# Designing a minibinder for a YdhG-like domain

A lone cysteine sits on a strand of the target, a bacterial YdhG-like domain-containing protein, at a site rich in tyrosines. A helical minibinder of 64 residues is modelled against this surface.

Target sequence: MAENKNQPTSVSVLDYINAVEHQKRKSDALKLYAIFNSIMPEPAVLWGDSLIGYGSYHYKYDSGREGDFFLTGFAPRKQNLSVYIIPGFEQLSDLLNKLGKYKTGVSCLYINKLEDINLNILEKLIIESVNYMRENYENKV

Starting binder: DFIKIIEELIDILEEIFSKNGSDDLEEKFFDLQVAVRHNFSKEIILKALKKVIEEYEKYLKEKQ

Predicted starting complex, target first:
């Protein structure tokens, strides 16, 4: 059985962010780091090579395969910032309508730069996502 | 069963992508994993899988 690619590491998250070469992306990543730290009681952990994750929950596929993953987090990417809203966006459309300029996948929120969005709305999105995860999944400290 | 087949495919893809990838491929694979883990609709799961395949094809062309 293959091991999950994204596992928690002991790499310093702050050192990781400070190593980002793109100055605007680094500045925005530091702002996200502050925002997530203010919301989440769990410390930031680098998962795999690039995912800055907070907290943990346990998942189980119908096949019986299971594992742990972070409740929420973000990643500074070459082209943008990704914010991970694990429950998806179906129940968050009212907040998304107020957020500003972004793109979404299933659970990934893509932001070119933080000035494109309302940071108060982003905080609400993260909080609602985390509340859903804590209510519906077994969490780890 | 469709979901069980997709779960087995995810296991294979996890092994393949553990050594190689791009930002776009990682994000599409993340979406697929979440869609299956959290029981999103069959339509959403299939759309996510299609995007993973498309991004992997692009990754392979760029690597050549």

All structures and binding outcomes here are computed, and none has been checked by experiment. Each trial changes the running best, initially the starting binder, and is compared with it. Changed positions always belong to the binder, and the residues they touch to the target.

## Trial 1

The change is D to E at position 31, in helix 2. D31 lies against target G105 and V106 and hydrogen-bonds to the V106 and S107 backbone and the S107 side chain. Gain, loss or wash?

Prediction: Loss. E31 keeps the backbone bonds and reaches C108, but drops the S107 side-chain bond. The longer acid may fit this loop less comfortably.

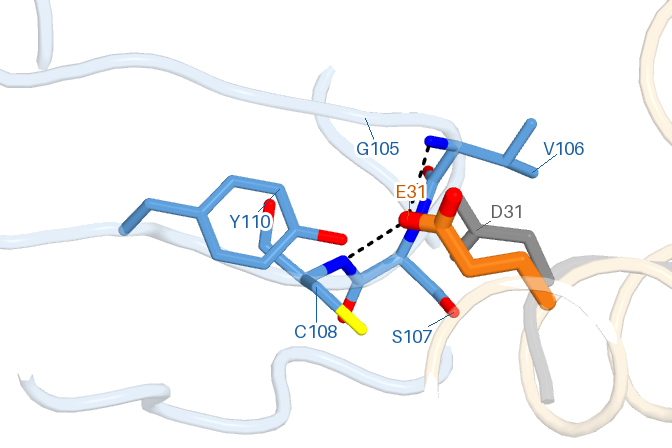
D to E at position 31 near target G105 to C108, with the old side chain gray, the new one orange and target residues blue. Here and below, any dashes link polar atoms that lie close in one sampled model; some don't hold up in repeat predictions, and the text doesn't count them.

## Trial 2

The changes are E to Y at position 7, in helix 1, and R to F at position 37, in helix 2. E7 touches target Y61 and hydrogen-bonds to S63, while R37 packs against and hydrogen-bonds to Y59 and Y61. Is binding affected?

Prediction: It seems so, and it weakens. Y7 touches Y61 and D62, and F37 adds F69. Aromatic packing apparently cannot replace the hydrogen bonds both positions lose.

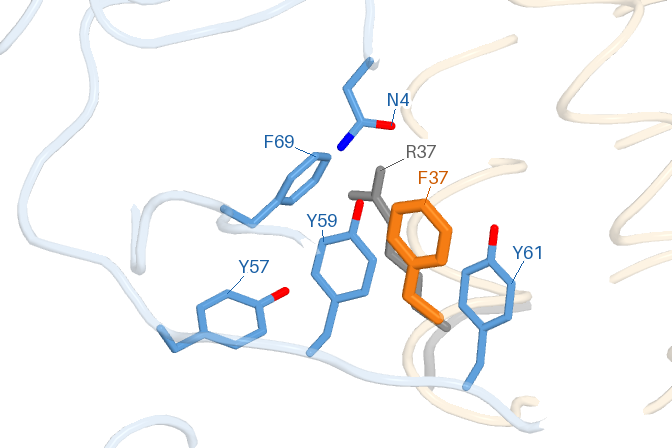
R to F at position 37, with target Y59, Y61 and F69.

## Trial 3

The changes are E to K at position 7 and A to L at position 35, in helix 2. E7 bonds to target S63, and A35 grazes V106. Is the effect on affinity enhancing, neutral or detrimental?

Prediction: Strongly detrimental. No reliable binding arrangement emerges. Charge reversal near target R65, added bulk near V106, or both could be responsible.

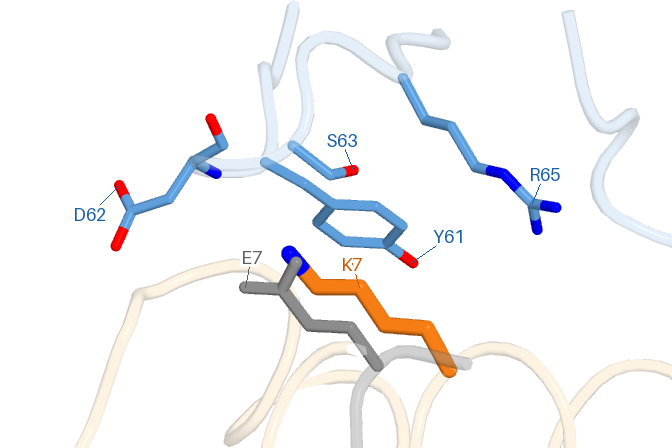
E to K at position 7, with target Y61, D62, S63 and R65.

## Trial 4

Helix 2 takes D to G at position 23 and V to A at position 34. D23 forms a salt bridge with target R77 and bonds to the K78 backbone, while V34 rests on I86 and S107. Gain, loss or wash?

Prediction: Loss. G23 makes no lasting contact, and A34 only brushes S107. Either shortened side chain could account for the decline.

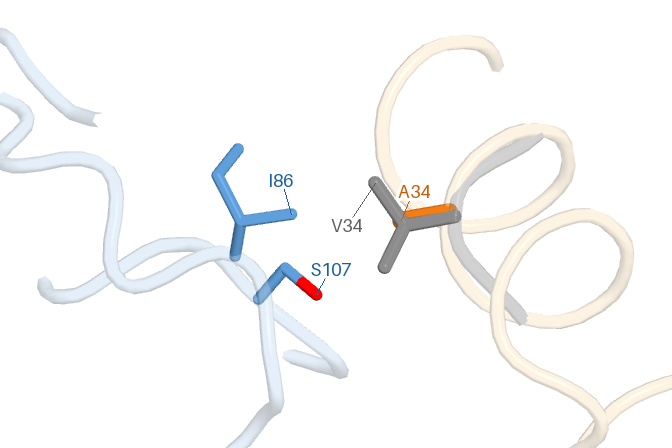
V to A at position 34, with target I86 and S107.

## Trial 5

The change is I to L at position 10, in helix 1, where I10 just reaches target Y61. Does this affect binding?

Prediction: It doesn't appear to. L10 packs more fully against Y61, but these similar hydrophobic residues seem interchangeable here. The running best stays.

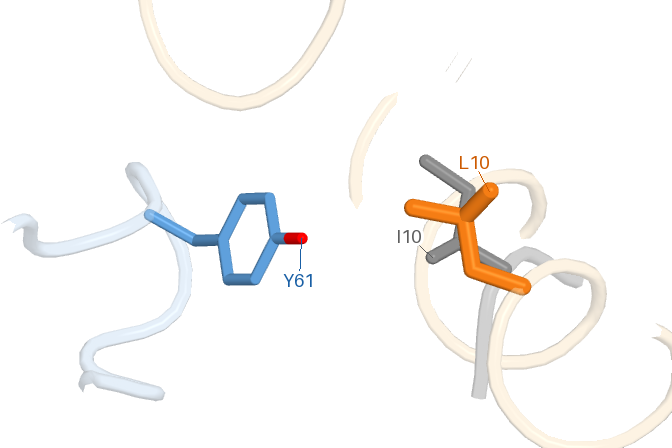
I to L at position 10, with target Y61.

## Trial 6

The changes are E to K at position 7 and R to M at position 37. The old residues hydrogen-bond to target S63 and to Y59 and Y61, respectively. Enhancing, neutral or detrimental?

Prediction: Strongly detrimental. K7 still touches Y61, and M37 lies against Y59, Y61 and F69, but neither hydrogen-bonds. Both designs with K7 fare very poorly, which casts suspicion on it without isolating it.

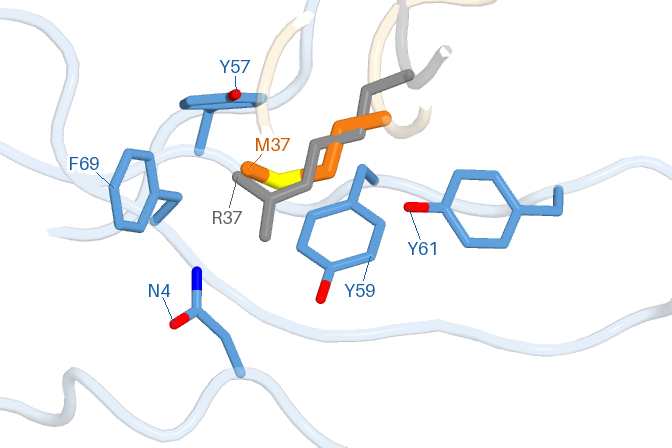
R to M at position 37, with target Y59, Y61 and F69.

## Trial 7

The changes are D to L at position 31 and A to R at position 48, in helix 3. D31 bonds to the target's V106 and S107 backbone, and A48 skims V106. Gain, loss or wash?

Prediction: Large loss. The binder's placement becomes uncertain. Leucine's side chain cannot accept hydrogen bonds, though the bulky R48 may also interfere.

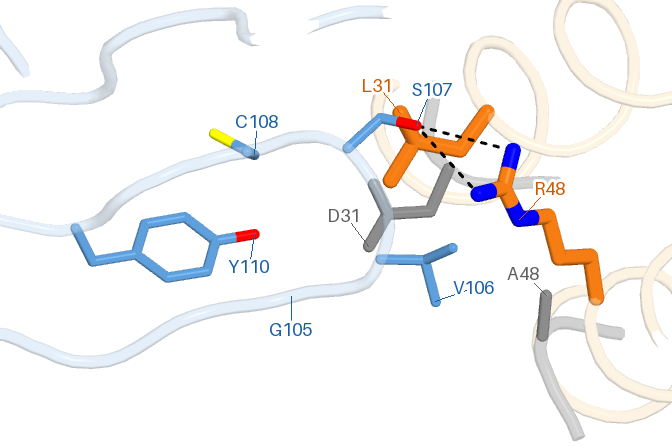
D to L at position 31 and A to R at position 48, with target G105 to C108.

## Trial 8

The only change is D to S at position 31, where the acid bonds to target V106 and S107. Is binding affected?

Prediction: It seems so, and it weakens greatly. The model finds no dependable fit. A short, uncharged hydroxyl probably cannot bridge successive backbone NH groups as a carboxylate can.

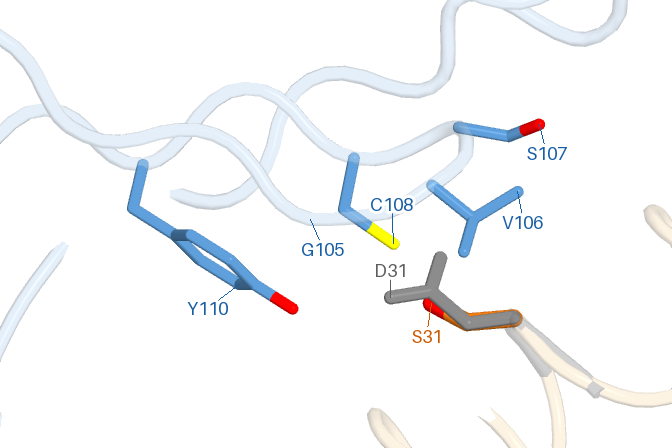
D to S at position 31, with target G105 to C108.

## Trial 9

Helix 2 takes D to Y at position 31 and V to P at position 36. D31 bonds to target V106 and S107, and V36 leans on Y61. Enhancing, neutral or detrimental?

Prediction: Strongly detrimental. No convincing complex forms. Tyrosine may crowd the target loop, and proline tends to break helices, so either could be the cause.

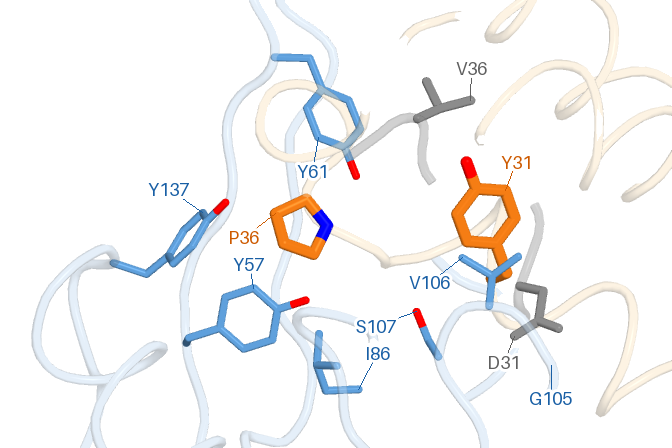
D to Y at position 31 and V to P at position 36, with target Y61, V106 and S107.

## Trial 10

The change is R to Q at position 37, where arginine packs against and hydrogen-bonds to target Y59 and Y61. Gain, loss or wash?

Prediction: Loss. Q37 still touches both rings but bonds to Y57 instead. Arginine's reach and flat, charged tip probably suit the tyrosine pair better.

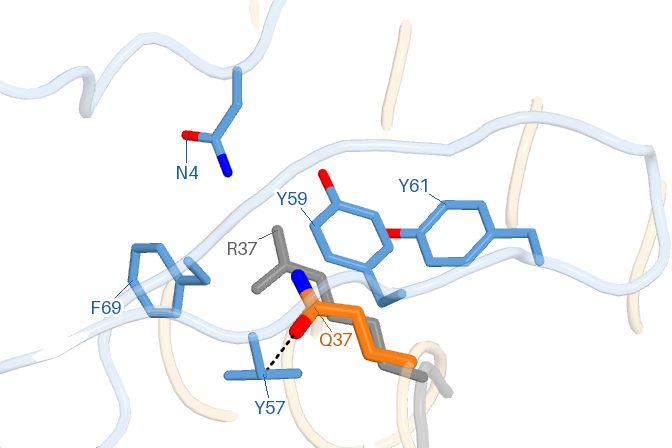
R to Q at position 37, with target Y57, Y59 and Y61.

## Trial 11

The change is F to K at position 40, in the loop after helix 2. F40 rests on target G88 and V106. Does this affect binding?

Prediction: It doesn't appear to. K40 trades that packing for a bond to the P87 backbone, suggesting a tolerant position. The change is not kept.

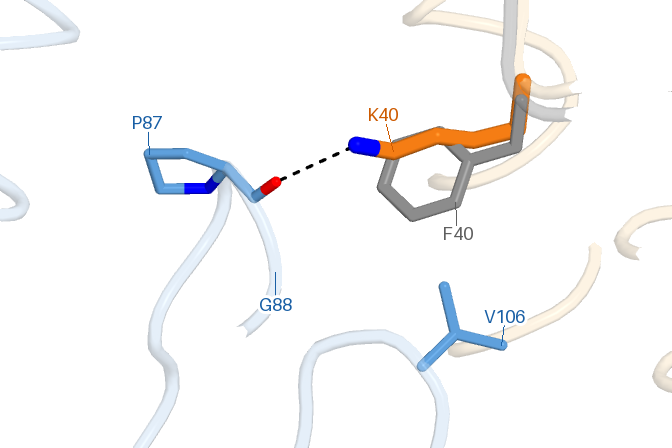
F to K at position 40, with target P87, G88 and V106.

## Trial 12

The change is E to D at position 27, in helix 2. E27 forms a salt bridge with target R77, hydrogen-bonds to S82 and Y84, and packs against Y84 and Y110. Enhancing, neutral or detrimental?

Prediction: Enhancing. D27 keeps those polar links and packs against C108 and Y110, while binder D31 gains a bond to the C108 backbone. The shorter acid may seat the helix more snugly. This design becomes the running best.

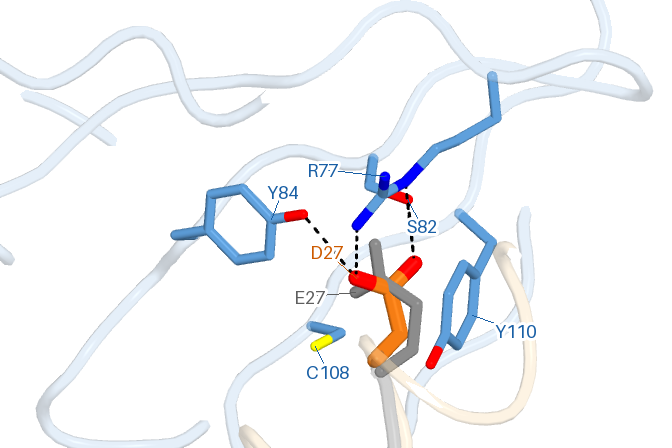
E to D at position 27, with target R77, S82, Y84, C108 and Y110.

## Trial 13

The changes are D to E at position 11, in helix 1, and V to T at position 34. D11 touches target A2 and pairs with R65, while V34 rests on I86 and S107. Gain, loss or wash?

Prediction: Gain. E11 keeps the salt bridge and packs along R65. T34 leaves I86 and hydrogen-bonds to S107, whose side chain loses its bond to binder D31. Binder I3, K4 and E7 gain contacts with target D62. Longer reach, the new hydroxyl or both may help, and both changes join the running best.

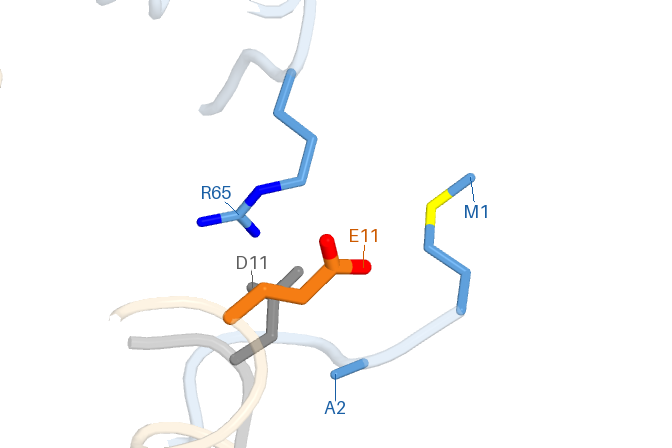
D to E at position 11, with target M1, A2 and R65.

## Trial 14

Helix 2 takes E to N at position 26 and K to R at position 28. E26 forms salt bridges with target K5 and R77 and bonds to S50, while K28 grazes Y110. Is binding affected?

Prediction: It seems so, and it weakens. R28 bonds to Y110, but N26 hardly reaches K5 or R77. The lost charge pairing is the likelier cause.

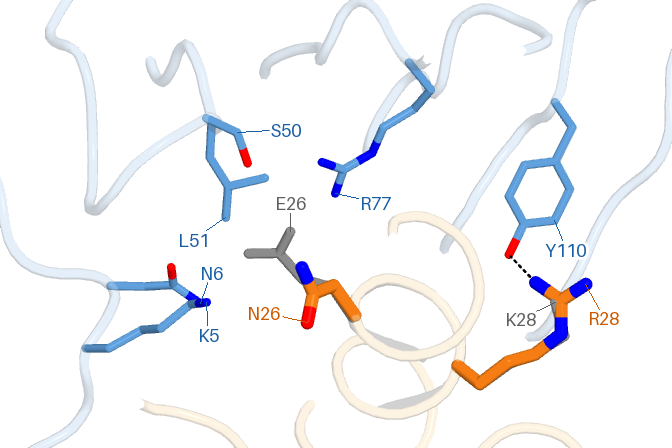
E to N at position 26 and K to R at position 28, with target K5, S50, R77 and Y110.

## Trial 15

The changes are D to N at position 31 and R to I at position 37. D31 bonds to the target backbone from V106 to C108, and R37 to Y59 and Y61. Enhancing, neutral or detrimental?

Prediction: Strongly detrimental. N31 keeps the backbone bonds, though without a charge. I37 packs against Y59, Y61 and F69 but makes no hydrogen bonds, and binder E26 loses target S50 and R77. Both changes may contribute.

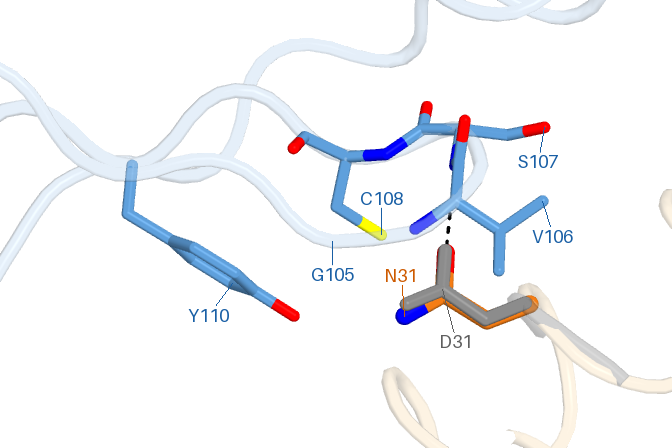
D to N at position 31, with target G105 to C108.

## Trial 16

The change is D to L at position 27, where the acid pairs with target R77 and bonds to S82 and Y84. Gain, loss or wash?

Prediction: Large loss. L27 touches R77 and Y110 but forfeits those polar links. Similar size evidently cannot stand in for a carboxylate among these partners.

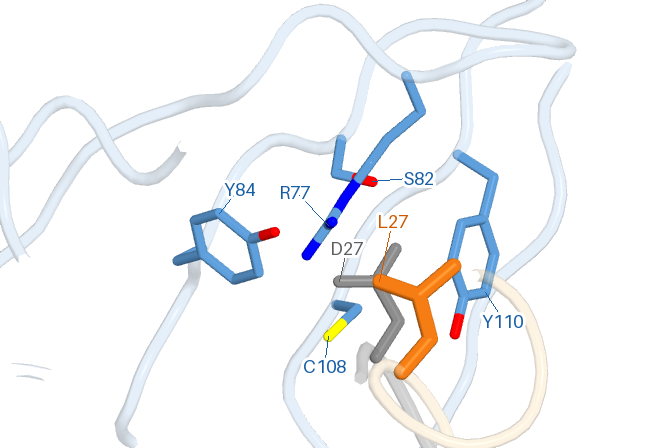
D to L at position 27, with target R77, S82, Y84 and Y110.

## Trial 17

Helix 1 takes E to M at position 7 and E to N at position 14. E7 bonds to target S63 and the backbone of D62, close to that residue's like charge. E14 touches N4 and pairs with R65. Is binding affected?

Prediction: It seems so, and it weakens. M7 packs against Y61 and R65, and N14 bonds to the E3 and K5 backbone. Losing the original polar links probably outweighs any relief from repulsion.

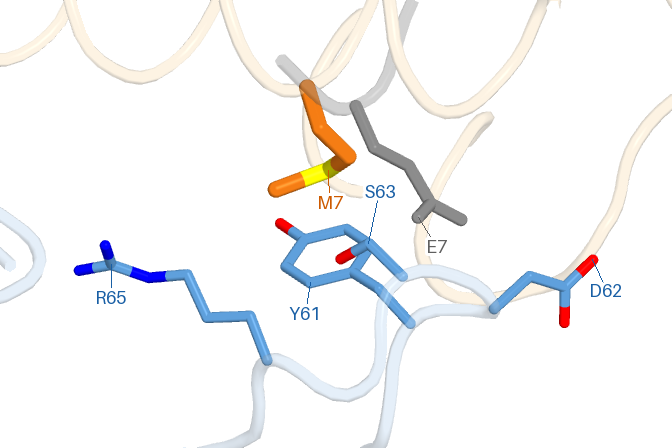
E to M at position 7, with target Y61, D62, S63 and R65.

## Trial 18

The change is Q to A at position 33, in helix 2. Q33 only brushes target N4 and Y61. Enhancing, neutral or detrimental?

Prediction: Detrimental. A33 still grazes Y61, so direct contacts explain little. Binder R37 loses its bond to Y59 and binder K4 leaves D62, hinting that Q33 supports the wider fit.

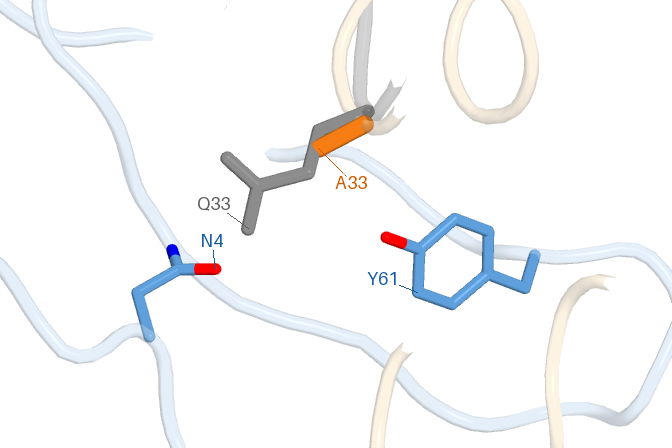
Q to A at position 33, with target N4 and Y61.

## Trial 19

Helix 2 takes F to L at position 29 and D to N at position 31. F29 has no lasting target contact, while D31 bonds to the backbone from V106 to C108. Gain, loss or wash?

Prediction: Loss. L29 also stays clear of the target and N31 keeps the bonds, but binder E11 loses its salt bridge to R65. The missing charge at 31 may matter, though an effect of L29 on the binder's fold remains possible.

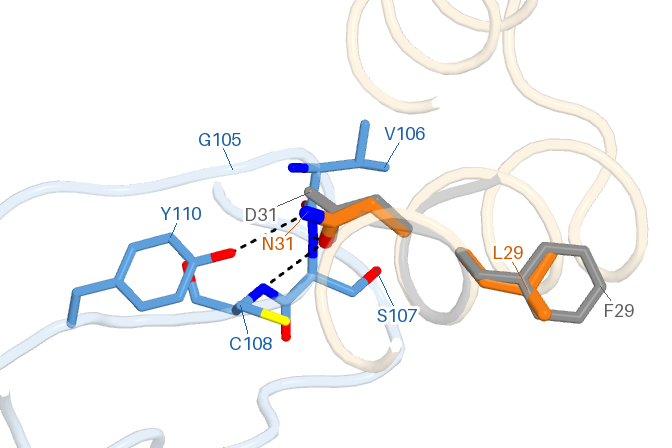
D to N at position 31 and F to L at position 29, with target G105 to C108.

## What this target wants

The overall best comes from trial 13 and carries D to E at position 11, E to D at position 27 and V to T at position 34. It is predicted to bind far better than the start, with a confidently modelled interface.

Final binder: DFIKIIEELIEILEEIFSKNGSDDLEDKFFDLQTAVRHNFSKEIILKALKKVIEEYEKYLKEKQ

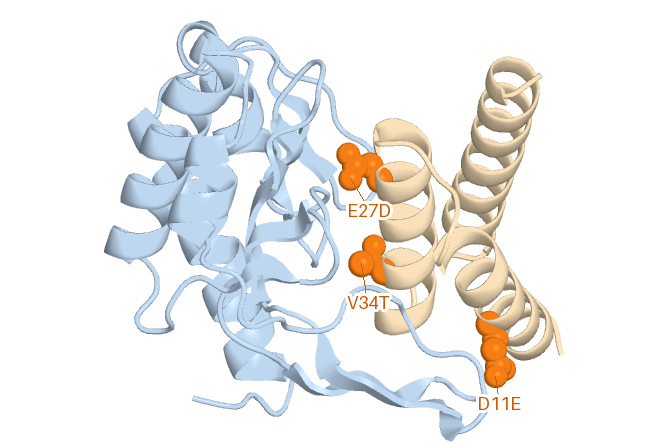
The final complex, with the target pale blue, the binder pale orange and side chains that differ from the start as orange spheres.

The predictions favor aspartate at two positions in binder helix 2: 27, facing target R77, S82 and Y84, and 31, facing the backbone from V106 to C108. They also favor R37 against target Y59 and Y61, and Q33 nearby.

Evidence from paired changes supports keeping binder acids at 7, 14, 23 and 26, which face target S63, R65, R77 and K5, and adopting E11 with T34. Binder F30 sits among target F69, F70, Y84 and I86, and binder H38 bonds to Y57 and Y137, but neither is varied. Positions 10 and 40 tolerate the replacements tried.

The models argue against lengthening the acid at 27 or 31, removing its charge, or trading the binder's hydrogen bonds and salt bridges for hydrophobic packing.